Interviewer: The target is Replication terminator protein from Paenibacillaceae: MPISIDSLAGGGASERIEREMKKIAENVLDPNTNATATRKLVIEITIKPNEGRQMGNADISVKSSLAPAKGLPSAFVFDYDREGKAVVKEFAPAGADPNQLQHNSDGDVTDGVGTPVNKKVVNGVFR

The starting minibinder is: SEEFKRRAEAGGRRSLRRLLETGNLSAYLEAFLYYLALAMAGDKSAMERFFEEVEEIKKRRAQ

The two are predicted to dock like this:
């Protein structure tokens, strides 16, 4: 049977290509990804012929390169507790901008960082 | 633009017809690109319609 990309690997290559193209479309249309980031489909066909050059083993792989979800800005404060042990605190997890200066009624109480918060990453955001 | 959407829909329908007739991957990819262009131009249901049409085409060709 002549080689056809449509029937390659008994149709398995086409099935994989369709599956990866669906991932690409979903990623392109996901507003939580960079709109202009490049997405790719890569088809690799590796052929290793035998010594007599009459036969070859082939390996076919299909993969996609997708844009990641947009980052979640946060800020961490590095300090020491009363016993001199290093601590890390998360500050203003929602919408924090490290370049923003903030003031309160007490003047320069916080130097470039707003009200600190002492918590881990918010539950459910990283699942 | 509305003219772009009209041309893209026409191209997508031609490519889906060719996919039904041939089953060729080239027809699938051409249709995919037309319907993705429609979705990017604001036709929010375009990709869902495309995938539904592809599944229907697969069923028809399997019979």
């Amino acid at each position: 049977m002549p080689i056809s990309i449509d029937s390659l690997a008994g149709g398995g290559a086409s099935e994989r290509i369709e599956r990866e193209m669906k991932k690409i479309a979903e990623n392109v249309l996901d507003p939580n990804t960079n709109a202009t980031a490049t997405r790719k489909l890569v088809i690799e066909i590796t052929i290793k012929p035998n010594e007599g050059r009459q036969m070859g083993n082939a390996d076919i792989s299909v993969k996609s390169s997708l844009a990641p979800a947009k980052g979640l800005p946060s800020a961490f404060v590095f300090d020491y507790d009363r016993e001199g042990k290093a601590v890390v605190k998360e500050f203003a997890p929602a919408g924090a901008d490290p370049n923003q200066l903030q003031h309160n009624s007490d003047g320069d109480v916080t130097d470039g960082v707003g009200t600190p918060v002492n918590k881990k990453v918010v539950n459910g955001v990283f699942r | 633009s509305e003219e772009f959407k009209r041309r893209a829909e026409a191209g997508g329908r031609r490519s889906l017809r060719r996919l039904l007739e041939t089953g060729n991957l080239s027809a699938y990819l051409e249709a995919f690109l037309y319907y993705l262009a429609l979705a990017m131009a604001g036709d929010k249901s375009a990709m869902e319609r495309f995938f539904e049409e592809v599944e229907e085409i697969k069923k028809r060709r399997a019979q």

Designer: The structures here are modeled, and every effect on binding is a prediction drawn from them, not a measurement.

Interviewer: What does L29M do, in the binder's second helix?

Designer: The starting design has no reliable placement on the target, so Leu29 has no known partners. The predicted effect is neutral. Met29 does lie against the target's Met21, but that brings no advantage, and the start remains the running best.

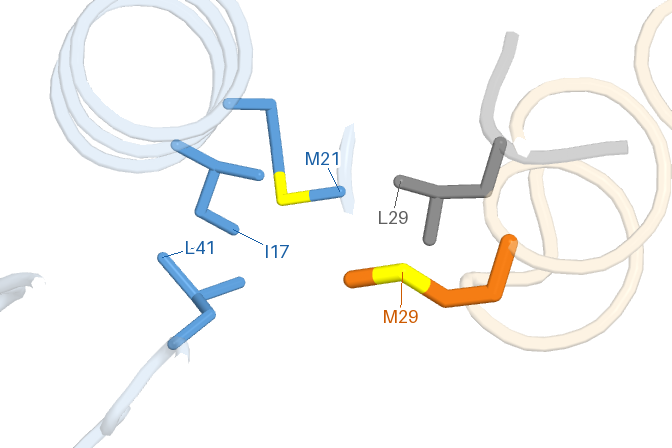
L29M near target Ile17, Met21 and Leu41, with the old side chain gray, the new one orange and the target's residues blue. Here and below, any dashes link polar atoms that lie close in one sampled model; the text counts only contacts that most of the models share.

Interviewer: And F51H+K58L, in the third helix?

Designer: Neither original residue has dependable contacts. The pair is predicted to destabilize the complex. The binding mode stays uncertain, and I can't separate the two edits.

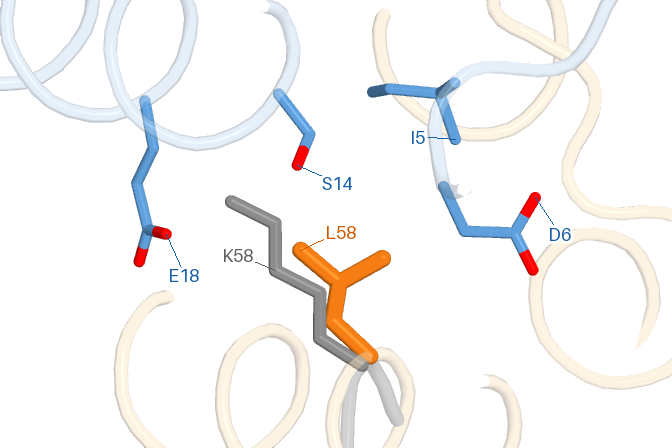
K58L near target Ile5, Asp6, Ser14 and Glu18.

Interviewer: What about K58V alone?

Designer: Lys58's partners are unknown, and swapping its charge for a small hydrophobic branch has no appreciable predicted effect. This mutant also finds no clear position.

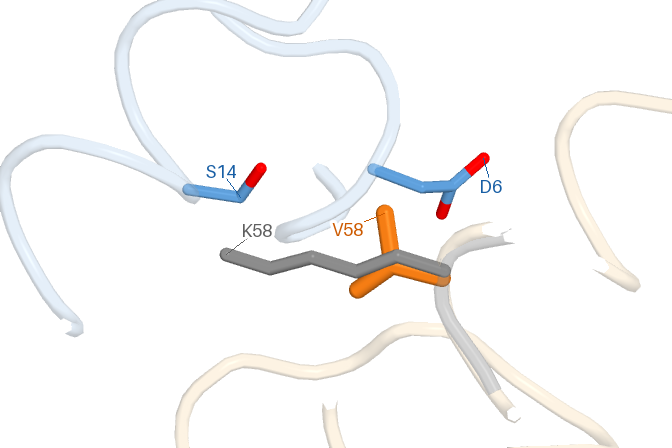
K58V near target Asp6 and Ser14.

Interviewer: N24D puts a negative charge in the loop before the second helix. What follows?

Designer: Asn24 has no established contacts either. Predicted stability is about unchanged, and the model still can't place the binder.

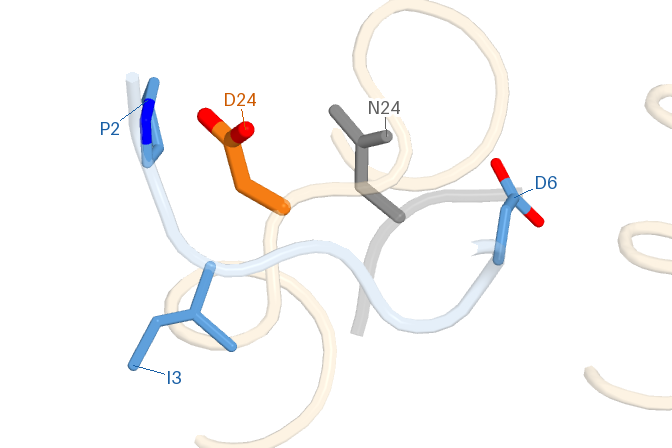
N24D near target Pro2, Ile3 and Asp6.

Interviewer: How does F51A fare?

Designer: It removes a ring whose partners are unresolved, and the predicted effect is negative. Both mutants lacking Phe51 fall behind, so the ring may matter, though no contacts show why. The start is still the running best.

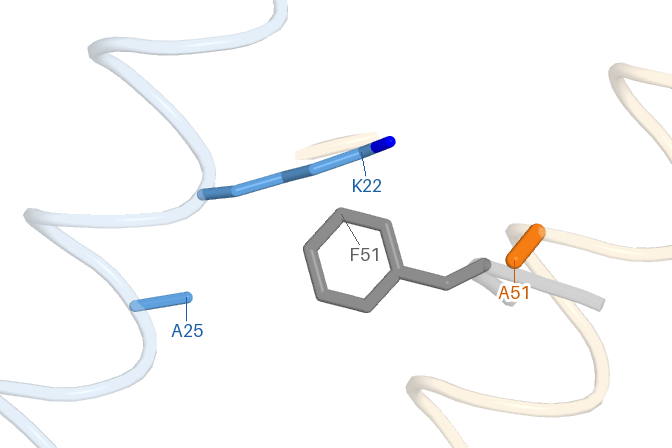
F51A near target Lys22 and Ala25.

Interviewer: What happens with V54F, also in the third helix?

Designer: Val54 has no assignable contacts. The edit is predicted to stabilize the complex, and this mutant becomes the running best. The binder now has a defined position, with Phe54 against Ser14 and Glu18 on the target's helix. The larger ring probably reaches a surface that valine can't.

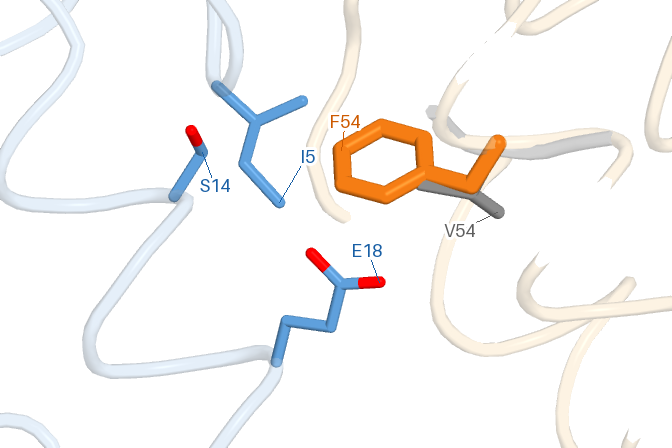
V54F near target Ile5, Ser14 and Glu18.

Interviewer: With Phe54 in place, what does Y28I+F32L do?

Designer: In the second helix, Tyr28 rests on the target's Ile5, Ile17 and Met21, and Phe32 on its Met21 and Ala25. The predicted effect is strongly negative, and the placement becomes unreliable. Losing both rings may leave that hydrophobic patch poorly covered, but neither edit can be blamed alone.

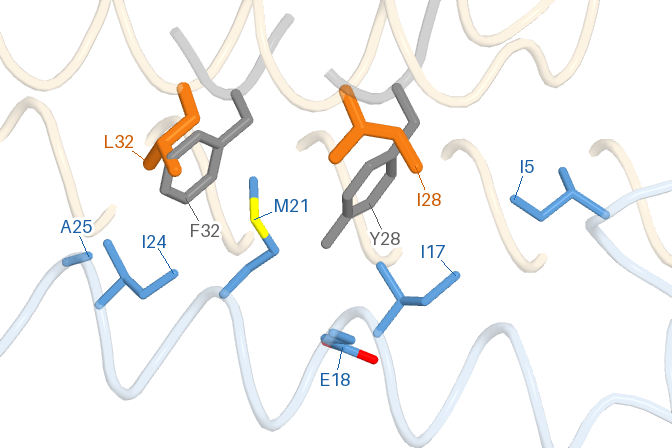
Y28I+F32L near target Ile5, Ile17, Glu18, Met21, Ile24 and Ala25.

Interviewer: And L29H+F32M?

Designer: Leu29 grazes the target's Met21, while Phe32 covers Met21 and Ala25. Together the edits are predicted to destabilize the complex greatly, leaving no trustworthy arrangement. A polar histidine beside a greasy surface, a flexible chain replacing a ring, or both could be responsible.

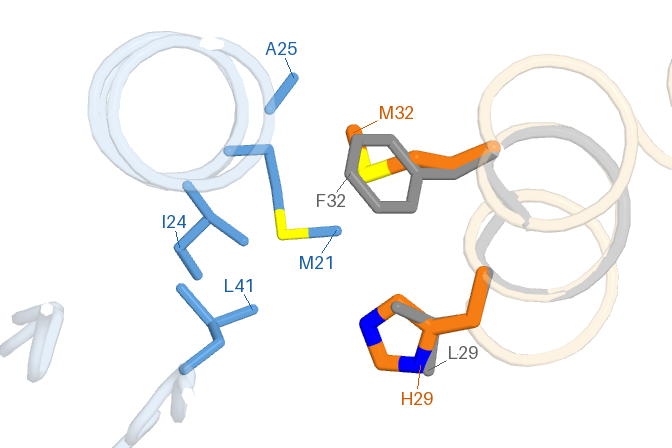
L29H+F32M near target Met21, Ile24, Ala25 and Leu41.

Interviewer: What about L25F, at the start of that helix?

Designer: Leu25 only brushes the target's Ile5 and Ile43. The predicted effect is neutral. Phe25 sits more fully on both and adds Ile17, so the ring seems to fit, but the extra contact earns nothing here and the edit isn't kept.

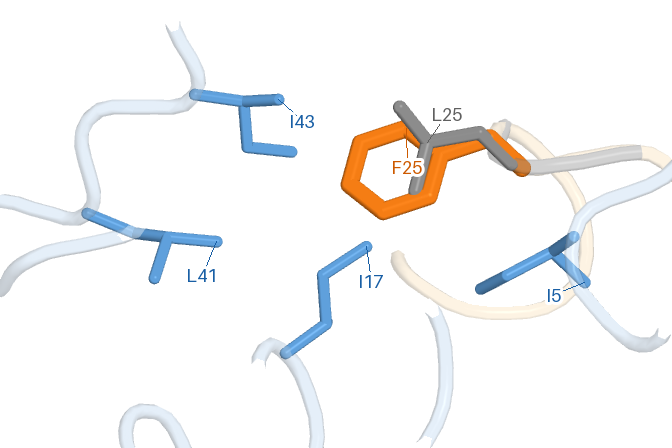
L25F near target Ile5, Ile17, Leu41 and Ile43.

Interviewer: What does R61G do, near the binder's end?

Designer: Arg61 lies against the target's Asp6 and forms a salt bridge with it. Glycine there is predicted to destabilize the complex, and the binding mode turns uncertain. The lost charge pair is a likely cause, and glycine may also fray the helix.

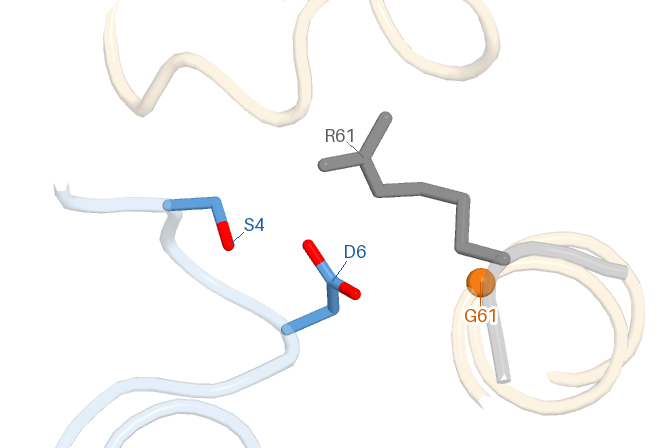
R61G near target Ser4 and Asp6.

Interviewer: How about Y28V by itself?

Designer: Tyr28 spans the target's Ile5, Ile17 and Met21. Predicted stability hardly moves, so the running best stands. Val28 keeps only Met21. The binder's Phe32 trades Ala25 for Ile24, its Leu36 leaves the target's Leu29, and its Phe50 and Phe54 gain Met21. That repacking may compensate for the missing ring.

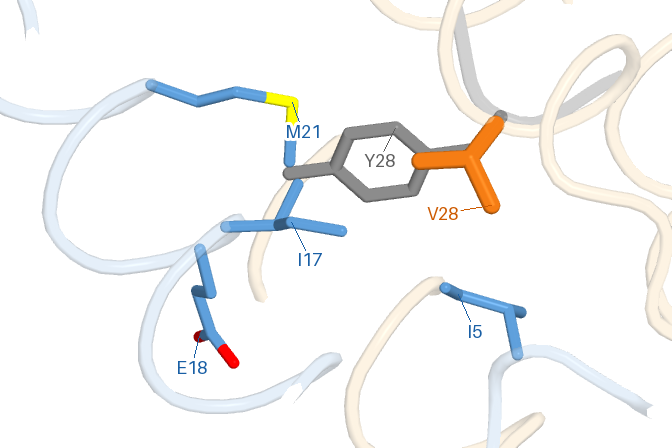
Y28V near target Ile5, Ile17, Glu18 and Met21.

Interviewer: And Y28F+F32L?

Designer: These again replace the two rings that share the target's Met21. The predicted effect is neutral, and neither edit is carried forward. Phe28 touches the target's Glu18 instead, and Leu32 retains Met21 but not Ala25. Since Y28I+F32L does much worse, a ring at 28 seems to matter when 32 lacks one.

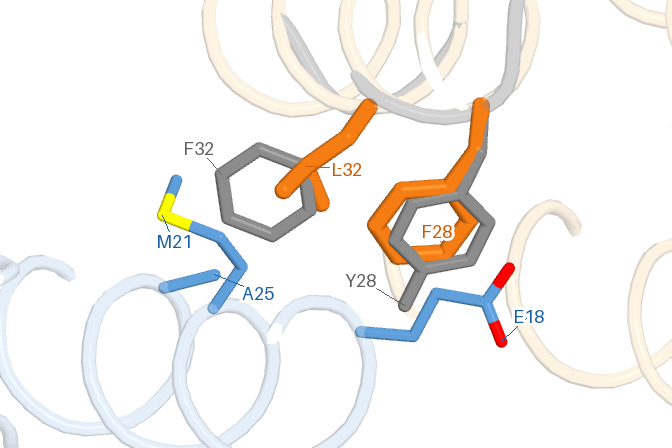
Y28F+F32L near target Glu18, Met21 and Ala25.

Interviewer: What does M40R do, at the far end of the second helix?

Designer: Met40 leans on the target's Val28. The predicted effect is strongly positive, making this the running best. Arg40 only skims the target's Val28, Leu29 and Ala35, while the binder's Lys58 gains contact with Asp6. Arginine may suit a partly exposed rim, but these contacts don't explain so large a gain.

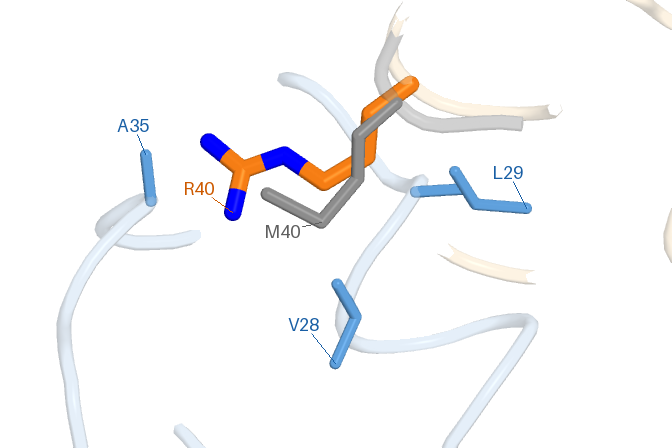
M40R near target Val28, Leu29 and Ala35.

Interviewer: Keeping Arg40, what happens with M47R?

Designer: Met47, in the third helix, sits on the target's Ala25. This edit is predicted to destabilize the complex severely, and the binder loses its defined position. Presumably a charge is costly against that small nonpolar side chain.

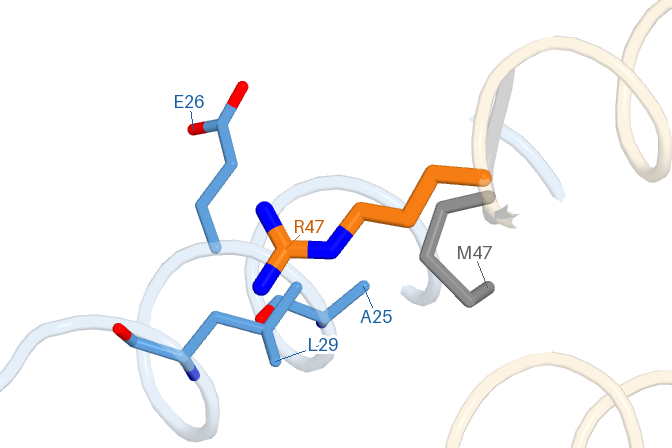
M47R near target Ala25, Glu26 and Leu29.

Interviewer: And L19Y, in the first helix?

Designer: Leu19 makes only glancing contact with the target's Ile5. The predicted effect is large and negative, with no dependable placement. Such a light contact doesn't account for it; tyrosine might crowd the site or disturb the binder's own packing.

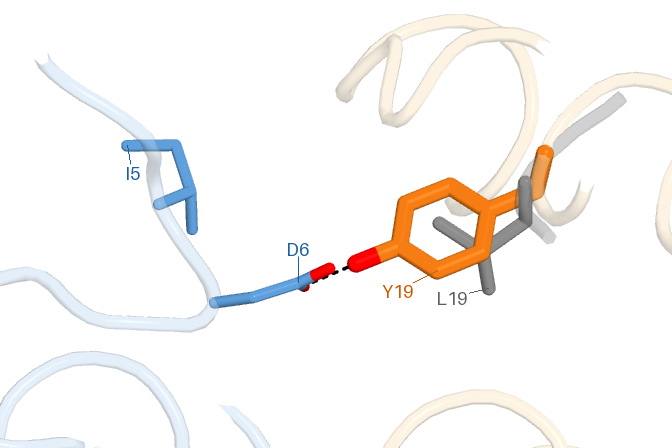
L19Y near target Ile5 and Asp6.

Interviewer: What does F54N do?

Designer: In the running best, Phe54 touches the target's Ile5, Ser14 and Glu18. Asparagine is predicted to destabilize the complex. It hydrogen-bonds to Glu18, but the binder's Gly23 loses its backbone hydrogen bond to Ile5, and Tyr28 leaves Ile5 and Ile17. As with valine, a smaller side chain apparently can't match the ring's packing.

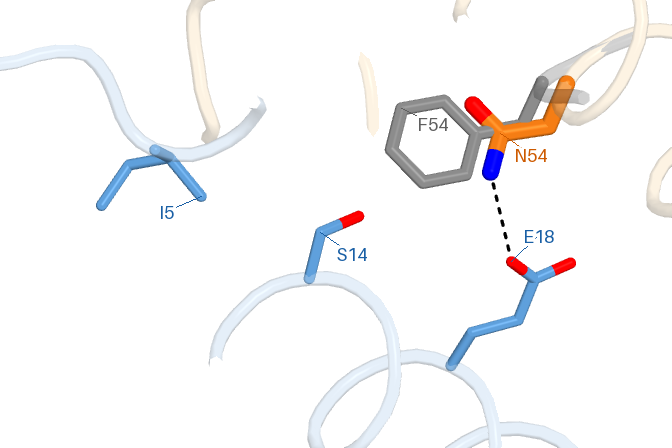
F54N near target Ile5, Ser14 and Glu18.

Interviewer: What about F32L on its own?

Designer: Phe32 bridges the target's Met21 and Ala25. The predicted effect is negative. Leu32 keeps only Met21, and the binder shifts: its Asn24 meets the target's Asp6, and its Leu25 gains Ile17 and a backbone hydrogen bond to Asp6. Meanwhile Gly23's bond to Ile5 goes, as do Tyr28's contacts with Ile5 and Ile17. The ring probably helps seat the binder, though the neutral Y28F+F32L result, without Arg40, suggests that context matters.

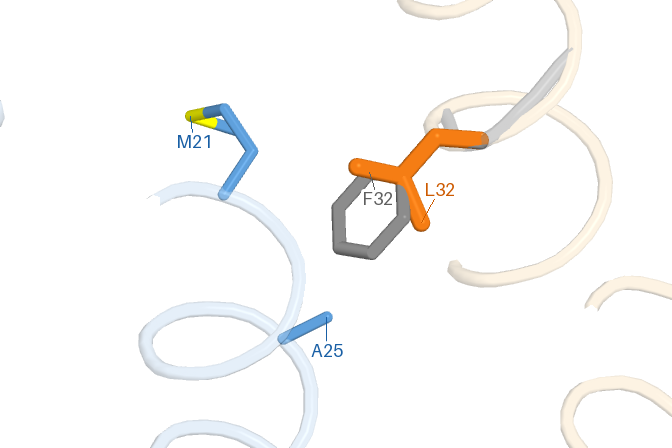
F32L near target Met21 and Ala25.

Interviewer: And L25F+L29F?

Designer: The binder's Leu25 rests on the target's Ile43, and its Leu29 just reaches Met21. The pair is predicted to stabilize the complex substantially and becomes the running best. Phe25 contacts the target's Ser4, Ile5 and Ile43, Phe29 contacts Met21 and Leu41, and the binder's Phe51 gains Glu18. The rings plausibly fill hydrophobic space between the target's helix and strand. L25F alone was neutral before Arg40 and L29F never appears alone, so the credit belongs to the pair.

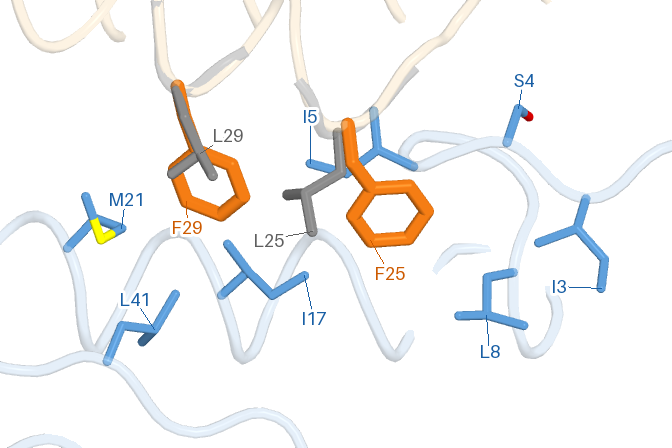
L25F+L29F near target Ile3, Ser4, Ile5, Leu8, Ile17, Met21 and Leu41.

Interviewer: Which design is best overall?

Designer: That mutant, L25F+L29F+M40R+V54F relative to the start. It has a confidently modeled interface and is predicted to form a far more stable complex. Its sequence is: SEEFKRRAEAGGRRSLRRLLETGNFSAYFEAFLYYLALARAGDKSAMERFFEEFEEIKKRRAQ

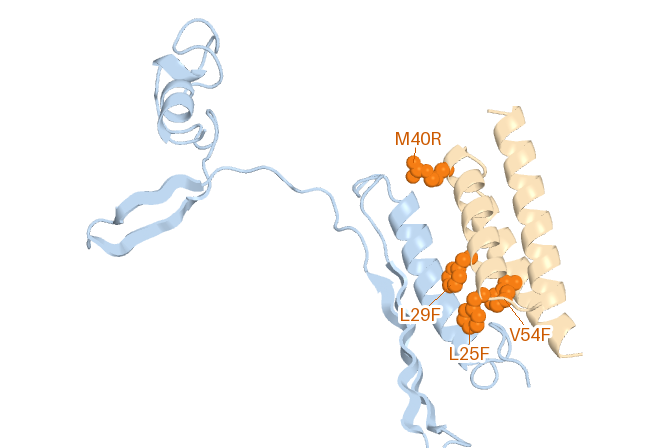
The whole final complex, with the target pale blue, the binder pale orange and the side chains that differ from the start as orange spheres.

Interviewer: So what does this target want from a binder?

Designer: The predictions favor broad aromatic coverage of its hydrophobic face. The binder's Phe25, Tyr28, Phe29 and Phe32 cover the target's Ile5, Ile17, Met21, Ala25, Leu41 and Ile43, with Phe51 and Phe54 along the helix around Glu18. Nonpolar Leu36, Ala39 and Met47 extend the interface over the target's Ala25, Val28 and Leu29.

At the edges, they favor keeping the binder's Gly23 backbone bond to Ile5, and positive side chains facing the target's acids: Arg61 pairs with Asp6 and Lys58 with Glu18, although the binder's Glu55 also sits near that like charge. Arginine is favored at 40, for unclear reasons.

They argue against shrinking the binder's Phe51 or Phe54, or putting tyrosine at 19, arginine at 47 or glycine at 61. Position 28 tolerates a smaller residue in one setting, but Phe32 is better kept, and above all the two rings should not be removed together.